The starting design is a 66-residue minibinder that sits against bL17, a protein of the bacterial large ribosomal subunit.

Target: MIHKNKTKNLGRTKSHRKALLTNLAISLIKHKRITTTLAKAKALKKFIEPIITIGKKQNTHSRRIVFKKLNDKTAVFELFKNISKKNIKRNGGYTRIIKIVNRLGDFSEIAIIELVEFIERIKIMN

Starting binder: EEEPELTPIIEKQLQELTEEAAGAGKNASAQYLRITIEVIKRAGGRIRVKDLIKQTKKEFREARAQ

This is the structural model for those sequences.
Amino acid sequence: MIHKNKTKNLGRTKSHRKALLTNLAISLIKHKRITTTLAKAKALKKFIEPIITIGKKQNTHSRRIVFKKLNDKTAVFELFKNISKKNIKRNGGYTRIIKIVNRLGDFSEIAIIELVEFIERIKIMN
Amino acid sequence: EEEPELTPIIEKQLQELTEEAAGAGKNASAQYLRITIEVIKRAGGRIRVKDLIKQTKKEFREARAQ
Repeated sequence: MIHKNKTKNLGRTKSHRKALLTNLAISLIKHKRITTTLAKAKALKKFIEPIITIGKKQNTHSRRIVFKKLNDKTAVFELFKNISKKNIKRNGGYTRIIKIVNRLGDFSEIAIIELVEFIERIKIMN
Repeated sequence: EEEPELTPIIEKQLQELTEEAAGAGKNASAQYLRITIEVIKRAGGRIRVKDLIKQTKKEFREARAQ
């Protein structure tokens, strides 16, 4: 009996998705607040939060791991210098997603994703 | 309470999404996004999400009726 193939051509799609998420993560690290589709924002949250957690260890090993994931010196520097340090006492939940454009026909929902420790929500008191 | 702010990078990214929609022939979506940007700007660059959605829908409906 000839061998059955259960998977076909999925690796290329996964590689392209990883590159997209990496670029979004670099942008989020540099700007602290970005906008994209809601689906991409949710995927980015899942991608970036483990990286911030790794950065909290503040050692050479963790820097190498994060650099391998981001491949951008400026983003790694910013993550270790500021982002992970500000989140040292936080256990996950480093990002916030805010939907700002609802679906119109087949148009994707749009959201802002931001780093919670860098973006303060101001309450207006009457 | 969620109150998005229109920073320079957010505005640039919204403009890029608008151009992508227009380039794909989704002119109603592009118009909706242009109105979204203007509603935030008129509110001083910061607006509650509920108010943004309500006002943008109103202006989009009015623009298409003309």

The structures and outcomes described here are computed predictions that no measurement has verified.

Near the binder's N-terminus, Glu2 and Pro4 rest on target Ile98 and Ile100, Glu3 makes a backbone hydrogen bond with target Arg121, and Glu5 forms a salt bridge with target Arg33. The first helix lies along the target strand from Arg33 to Thr35, while the second and third helices meet a hydrophobic patch of target Val101, Leu104 and Phe107. Each variant is built on, and compared with, the best design so far, called the reference.

Ser29Phe enlarges a small polar residue in the second helix that touches target Phe107. The result is probably a better binder, and it becomes the reference. The new ring reaches target Phe107, Ser108 and Ile110. Binder Ala28, Tyr32 and Phe60 also settle against Phe107, while binder Leu33 loses its contacts with the patch. The gain likely comes from enclosing the target's aromatic ring more fully.

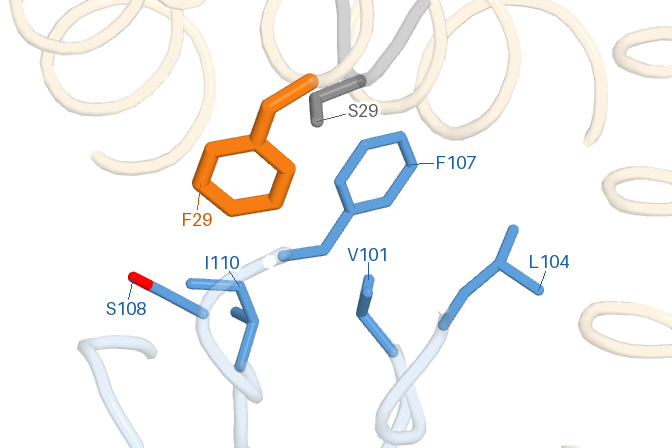
Ser29Phe, with the old side chain gray, the new one orange, and target residues including Phe107, Ser108 and Ile110 blue. Each close-up shows one of several predicted models, with close polar atoms joined by dashes; the text follows the consensus of the predictions, so the two can differ.

Pro4Ser replaces the proline on target Ile100, and Gln13Asn shortens an amide that touches target Ile34 and Thr35 and hydrogen-bonds to the latter's backbone. It would seem that the pair leaves predicted affinity higher, and both edits are kept. Asn13 preserves the hydrogen bond, Ser4 only grazes the target, and binder Val49 and Ile53 now cover target Ile100. Either edit could be responsible.

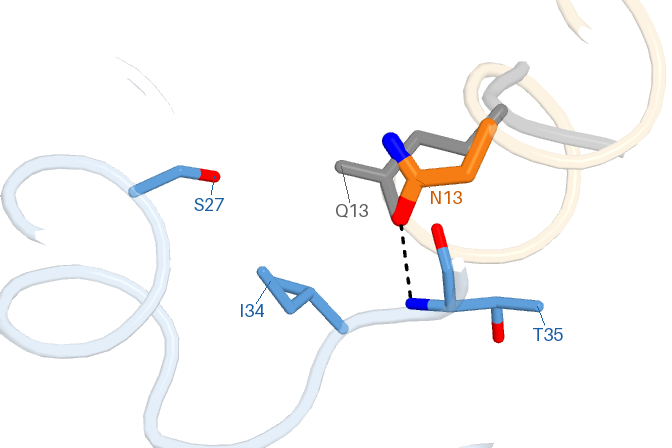
Gln13Asn beside target Ser27, Ile34 and Thr35.

Glu3Val changes a residue that now just brushes target Arg121 and Ile124, and Ile10Ser one that lies across target Arg33, Ile34 and Thr35. Modelled with the target, the variant seems a much weaker binder and is dropped. It has no reliable placement, so its contacts are unknown, but lost hydrophobic packing at position 10 is a plausible cause.

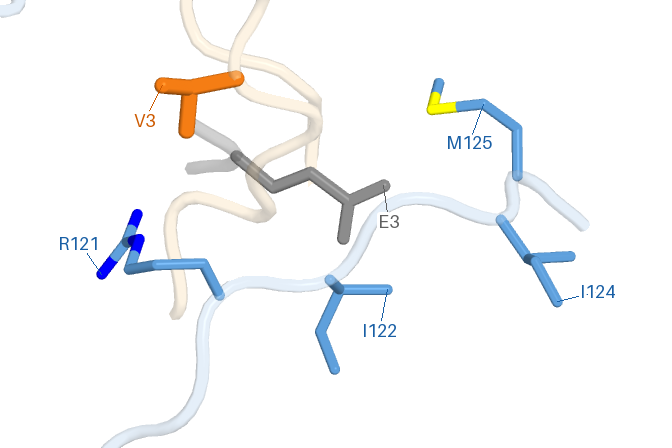
Glu3Val, overlaid on the reference pose, near target Arg121 and Ile124.

Tyr32Glu replaces the ring lying on target Val101, Leu104 and Phe107, while Ile47Thr alters a residue with no lasting target contact. Against the reference, the prediction is far worse. No dependable complex emerges, perhaps because a carboxylate is costly to bury against hydrophobic side chains.

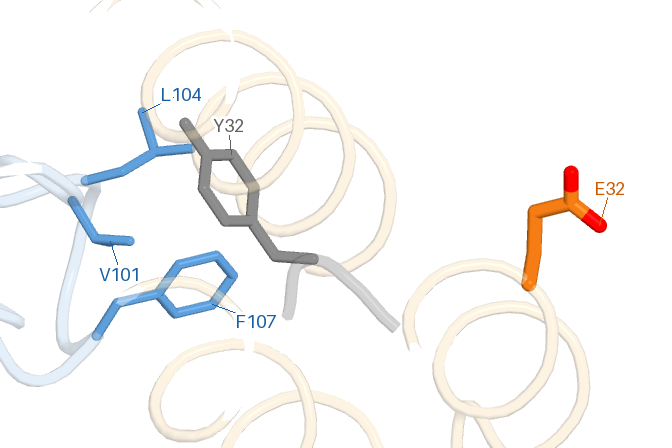
Tyr32Glu, overlaid on the reference pose, by target Val101, Leu104 and Phe107.

Tyr32Asp changes the same tyrosine on the same patch, this time alone. It probably makes a far worse binder, and the binding position is again uncertain. This isolates position 32 and suggests that a short acid cannot stand in for a broad aromatic face.

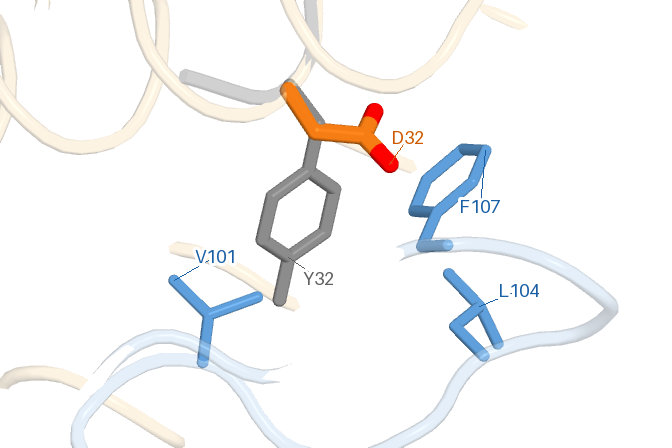
Tyr32Asp, overlaid on the reference pose, by target Val101, Leu104 and Phe107.

Glu5Lys reverses the charge paired with target Arg33, and Ile9Trp enlarges the residue on target His31. Together they appear to leave predicted affinity much lower. The binder cannot be placed with confidence. Repulsion between lysine and arginine, crowding by tryptophan, or both could be at work.

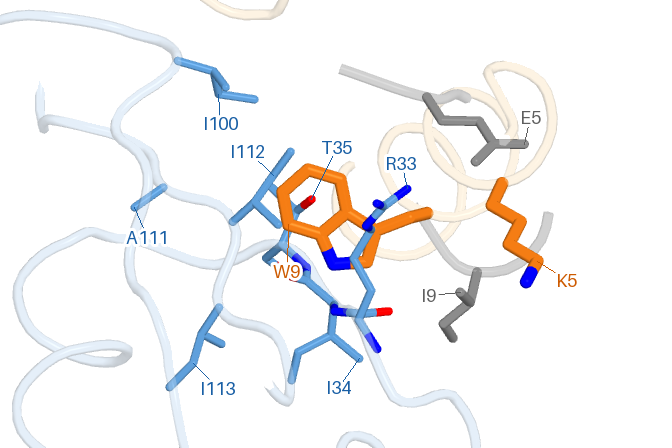
Glu5Lys and Ile9Trp, overlaid on the reference pose, near target Arg33, Ile34 and Ile112.

Leu14Glu puts a charge where leucine meets target Thr35, and Arg46Phe changes a residue with no consistent target partner. The modelled variant seems to bind far more weakly. Its arrangement is unresolved, though the glutamate may be deprived of water, or either edit may disturb the binder's fold.

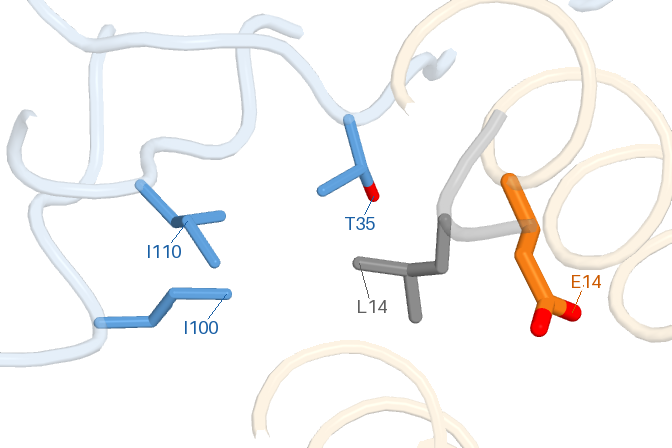
Leu14Glu near target Thr35, Ile100 and Ile110.

Asn13Ser shortens the side chain that hydrogen-bonds to the backbone of target Thr35. Compared with the reference, it is predicted to be far worse. Serine still touches Thr35, but the hydrogen bond is gone. Both glutamine and asparagine make that bond, so serine likely lacks the reach or geometry of an amide.

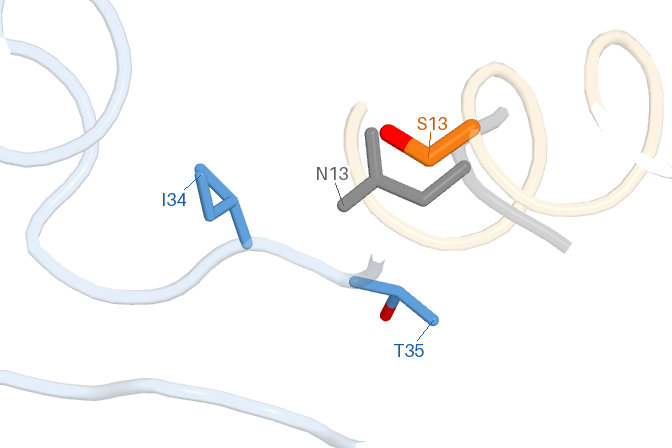
Asn13Ser beside target Ile34 and Thr35.

Leu14Tyr enlarges the residue on target Thr35, while Phe29Thr removes the ring spanning target Phe107, Ser108 and Ile110. This is probably a much worse binder. There is no trustworthy complex to inspect, but the pair may crowd one site while leaving a gap at the other.

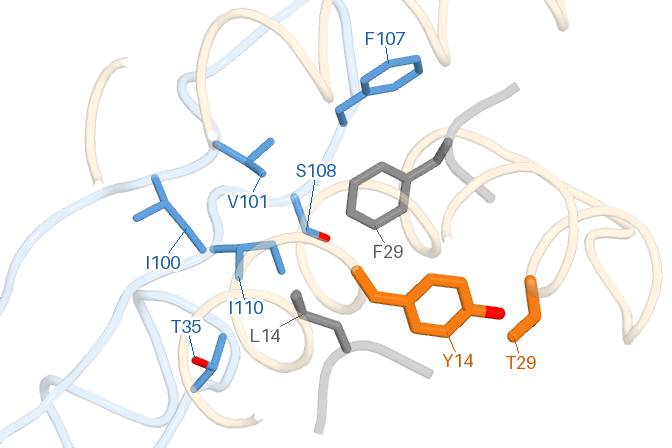
Leu14Tyr and Phe29Thr, overlaid on the reference pose, near target Thr35, Phe107 and Ile110.

Glu1Arg reverses the charge of the binder's first residue, which skims target Ile122. It would seem to leave predicted affinity about where it was, so the reference stands. The arginine merely brushes target Arg121, and a loose end like this probably contributes little with either charge.

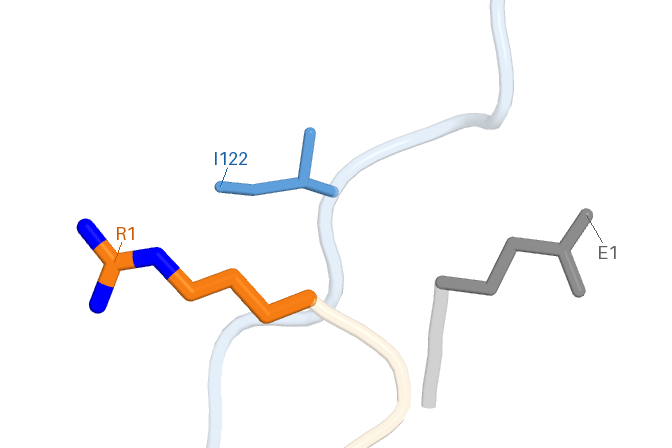
Glu1Arg near target Ile122, with the old binder overlaid on the new pose.

Leu17Phe puts a ring where leucine meets target Thr36 and Ile110, and Ala28Ser adds a hydroxyl against target Phe107. In the model, binding looks far weaker, with no well-defined position. The ring may fit poorly, or the hydroxyl may be unwelcome on a hydrophobic surface.

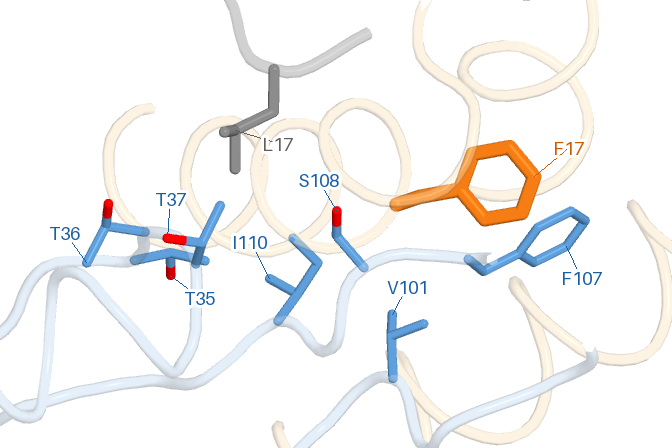
Leu17Phe, overlaid on the reference pose, near target Thr36 and Ile110.

Ile9Thr and Phe29Val shrink, respectively, the residue on target His31 and the ring on target Phe107, Ser108 and Ile110. The prediction falls far below the reference. Thr9 still meets His31, but Val29 keeps only Phe107. The shorter reach at position 29 is a likely cause, although added polarity at position 9 may contribute.

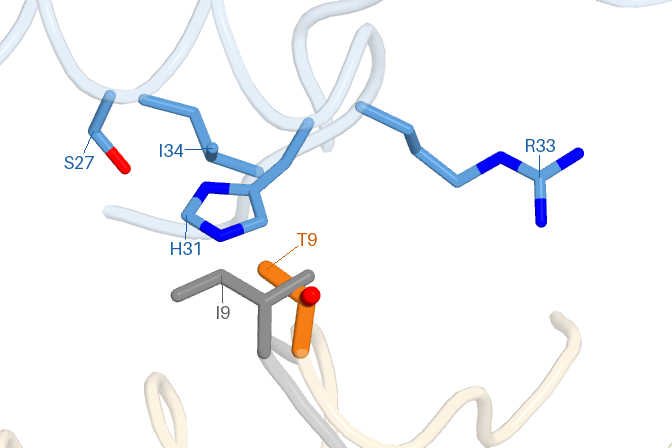
Ile9Thr beside target His31 and Arg33.

Leu17Thr alters the contact with target Thr36 and Ile110, and Ile53Thr the contact with target Ile100. The variant is probably a far worse binder. Its placement is unreliable, perhaps because the smaller, more polar threonines offer too little hydrophobic surface.

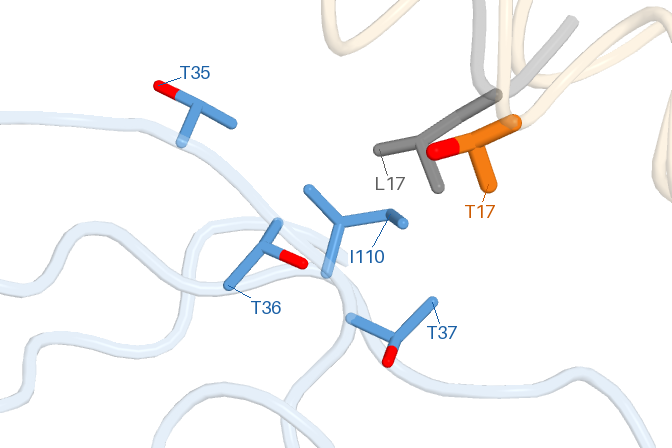
Leu17Thr near target Thr36 and Ile110.

Glu2Tyr changes the residue on target Ile98 and Arg121, and Val49Asp the one on target Ile100. These edits seem to leave predicted affinity much lower. Tyr2 keeps its partners and adds target Arg96, but Asp49 makes only glancing contact, and binder Ile53 moves from target Ile100 to Asn102. Uncovering Ile100 likely outweighs the packing gained elsewhere.

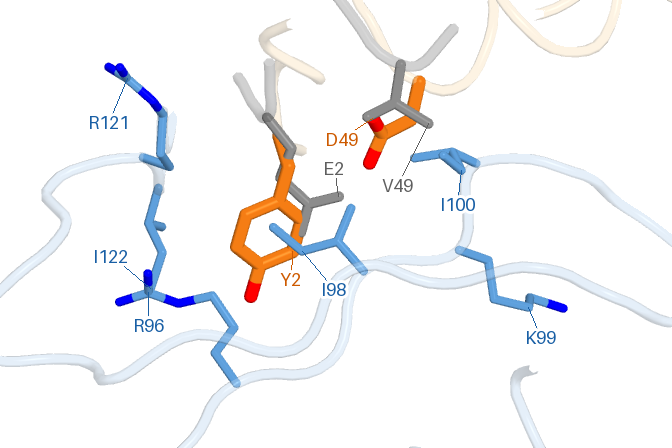
Glu2Tyr and Val49Asp near target Arg96, Ile98, Ile100 and Arg121.

Val49Trp replaces the same valine on target Ile100 with a large aromatic residue. Modelled in complex, it is seemingly a much weaker binder, with no convincing bound arrangement. Taken with the aspartate variant, this suggests that position 49 needs to be compact as well as hydrophobic.

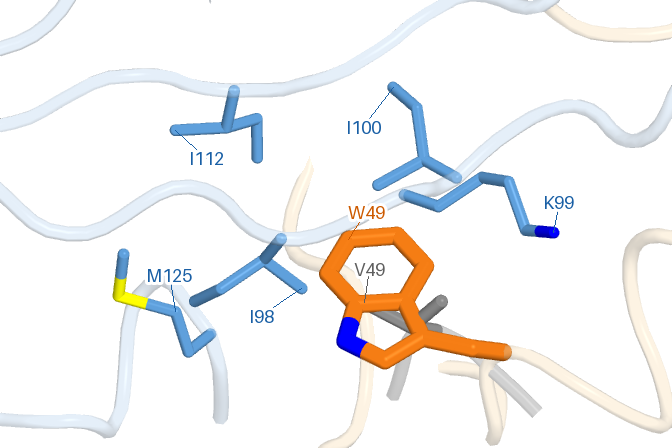
Val49Trp near target Ile98, Ile100 and Ile112.

Ser4Val changes a residue that scarcely reaches target Ile100 and Ile112, and Ile47Val trims one with no steady hold on the target. Against the reference, the prediction is far better, and both edits are carried forward. Val4 sits against target Ile112, while Val47 still makes no lasting contact. Valine suits a strand and a hydrophobic neighbour, so position 4 is the likelier source, but an effect of Val47 on the fold cannot be excluded.

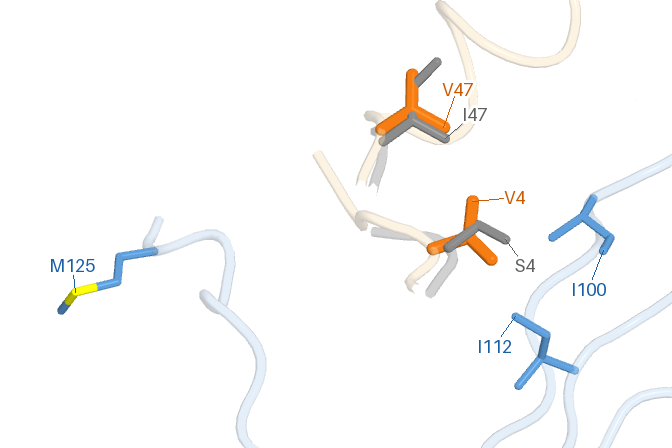
Ser4Val and Ile47Val with target Ile100, Ile112 and Met125.

Glu3Val alters a residue whose backbone hydrogen-bonds to target Arg121, and Tyr32Ala removes the ring on target Val101, Leu104 and Phe107. This is probably a far worse binder than the new reference. Val3 keeps the backbone bond, but Ala32 reaches only Phe107, and the salt bridge from binder Glu5 to target Arg33 disappears. Despite some new packing nearby, the missing ring is the likeliest cause, consistent with Tyr32Asp.

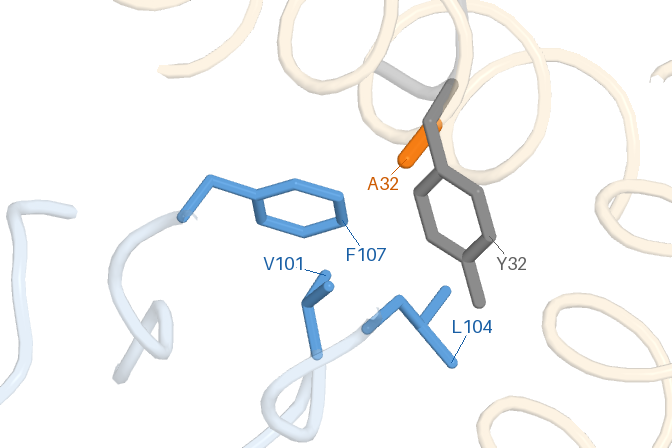
Tyr32Ala by target Val101, Leu104 and Phe107.

Ile10Asp places an acid where isoleucine covers target Arg33, Ile34 and Thr35, and Leu52Met changes a residue that grazes target Ile100. It would seem that predicted affinity ends up much lower, and the variant is dropped. Yet Asp10 forms a salt bridge with Arg33 and a hydrogen bond with Thr35, Met52 rests on Ile100, and binder Glu5 gains a backbone bond to Arg33. These contacts do not explain the loss. They may simply fail to repay the cost of taking aspartate out of water.

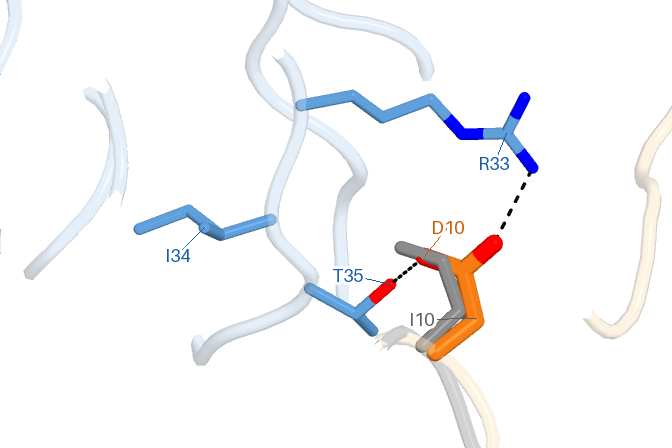
Ile10Asp beside target Arg33, Ile34 and Thr35.

The best design overall carries Pro4Val (by way of serine), Gln13Asn, Ser29Phe and Ile47Val. It is predicted to bind far better than the start, with a confidently modelled interface.

Final binder: EEEVELTPIIEKNLQELTEEAAGAGKNAFAQYLRITIEVIKRAGGRVRVKDLIKQTKKEFREARAQ

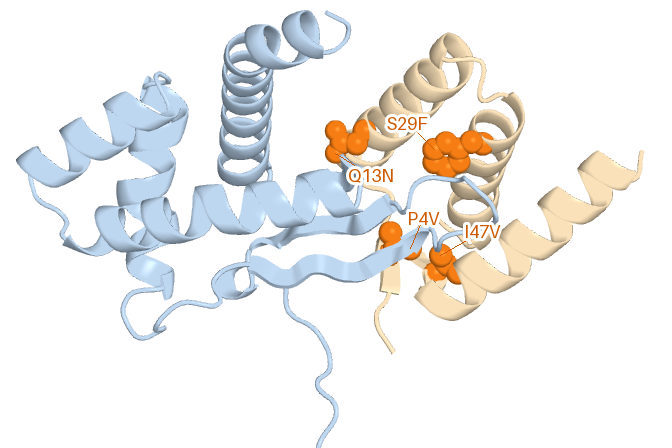
The whole final complex, with the target pale blue, the binder pale orange, and side chains that differ from the start as orange spheres.

The predictions favor a binder that surrounds target Phe107 and its hydrophobic neighbours with aromatic rings at positions 29 and 32, supported by binder Ala28 and Phe60. Along target Arg33 to Thr36, they favor aliphatic side chains at binder positions 10, 14 and 17, and an amide at 13 that reaches the Thr35 backbone. Target Ile100 and Ile112 appear best matched by modestly sized hydrophobic residues at binder positions 4, 49 and 53. At the edge, the best design keeps Ile9 on target His31 and Glu5 opposite target Arg33.

The changes to avoid are acids on the hydrophobic contacts, smaller replacements for the rings at 29 and 32, serine at 13 and great bulk at 49. The evidence is most direct at positions 13, 29, 32 and 49, where single edits isolate the effect, while the other preferences are inferred from paired edits and modelled contacts.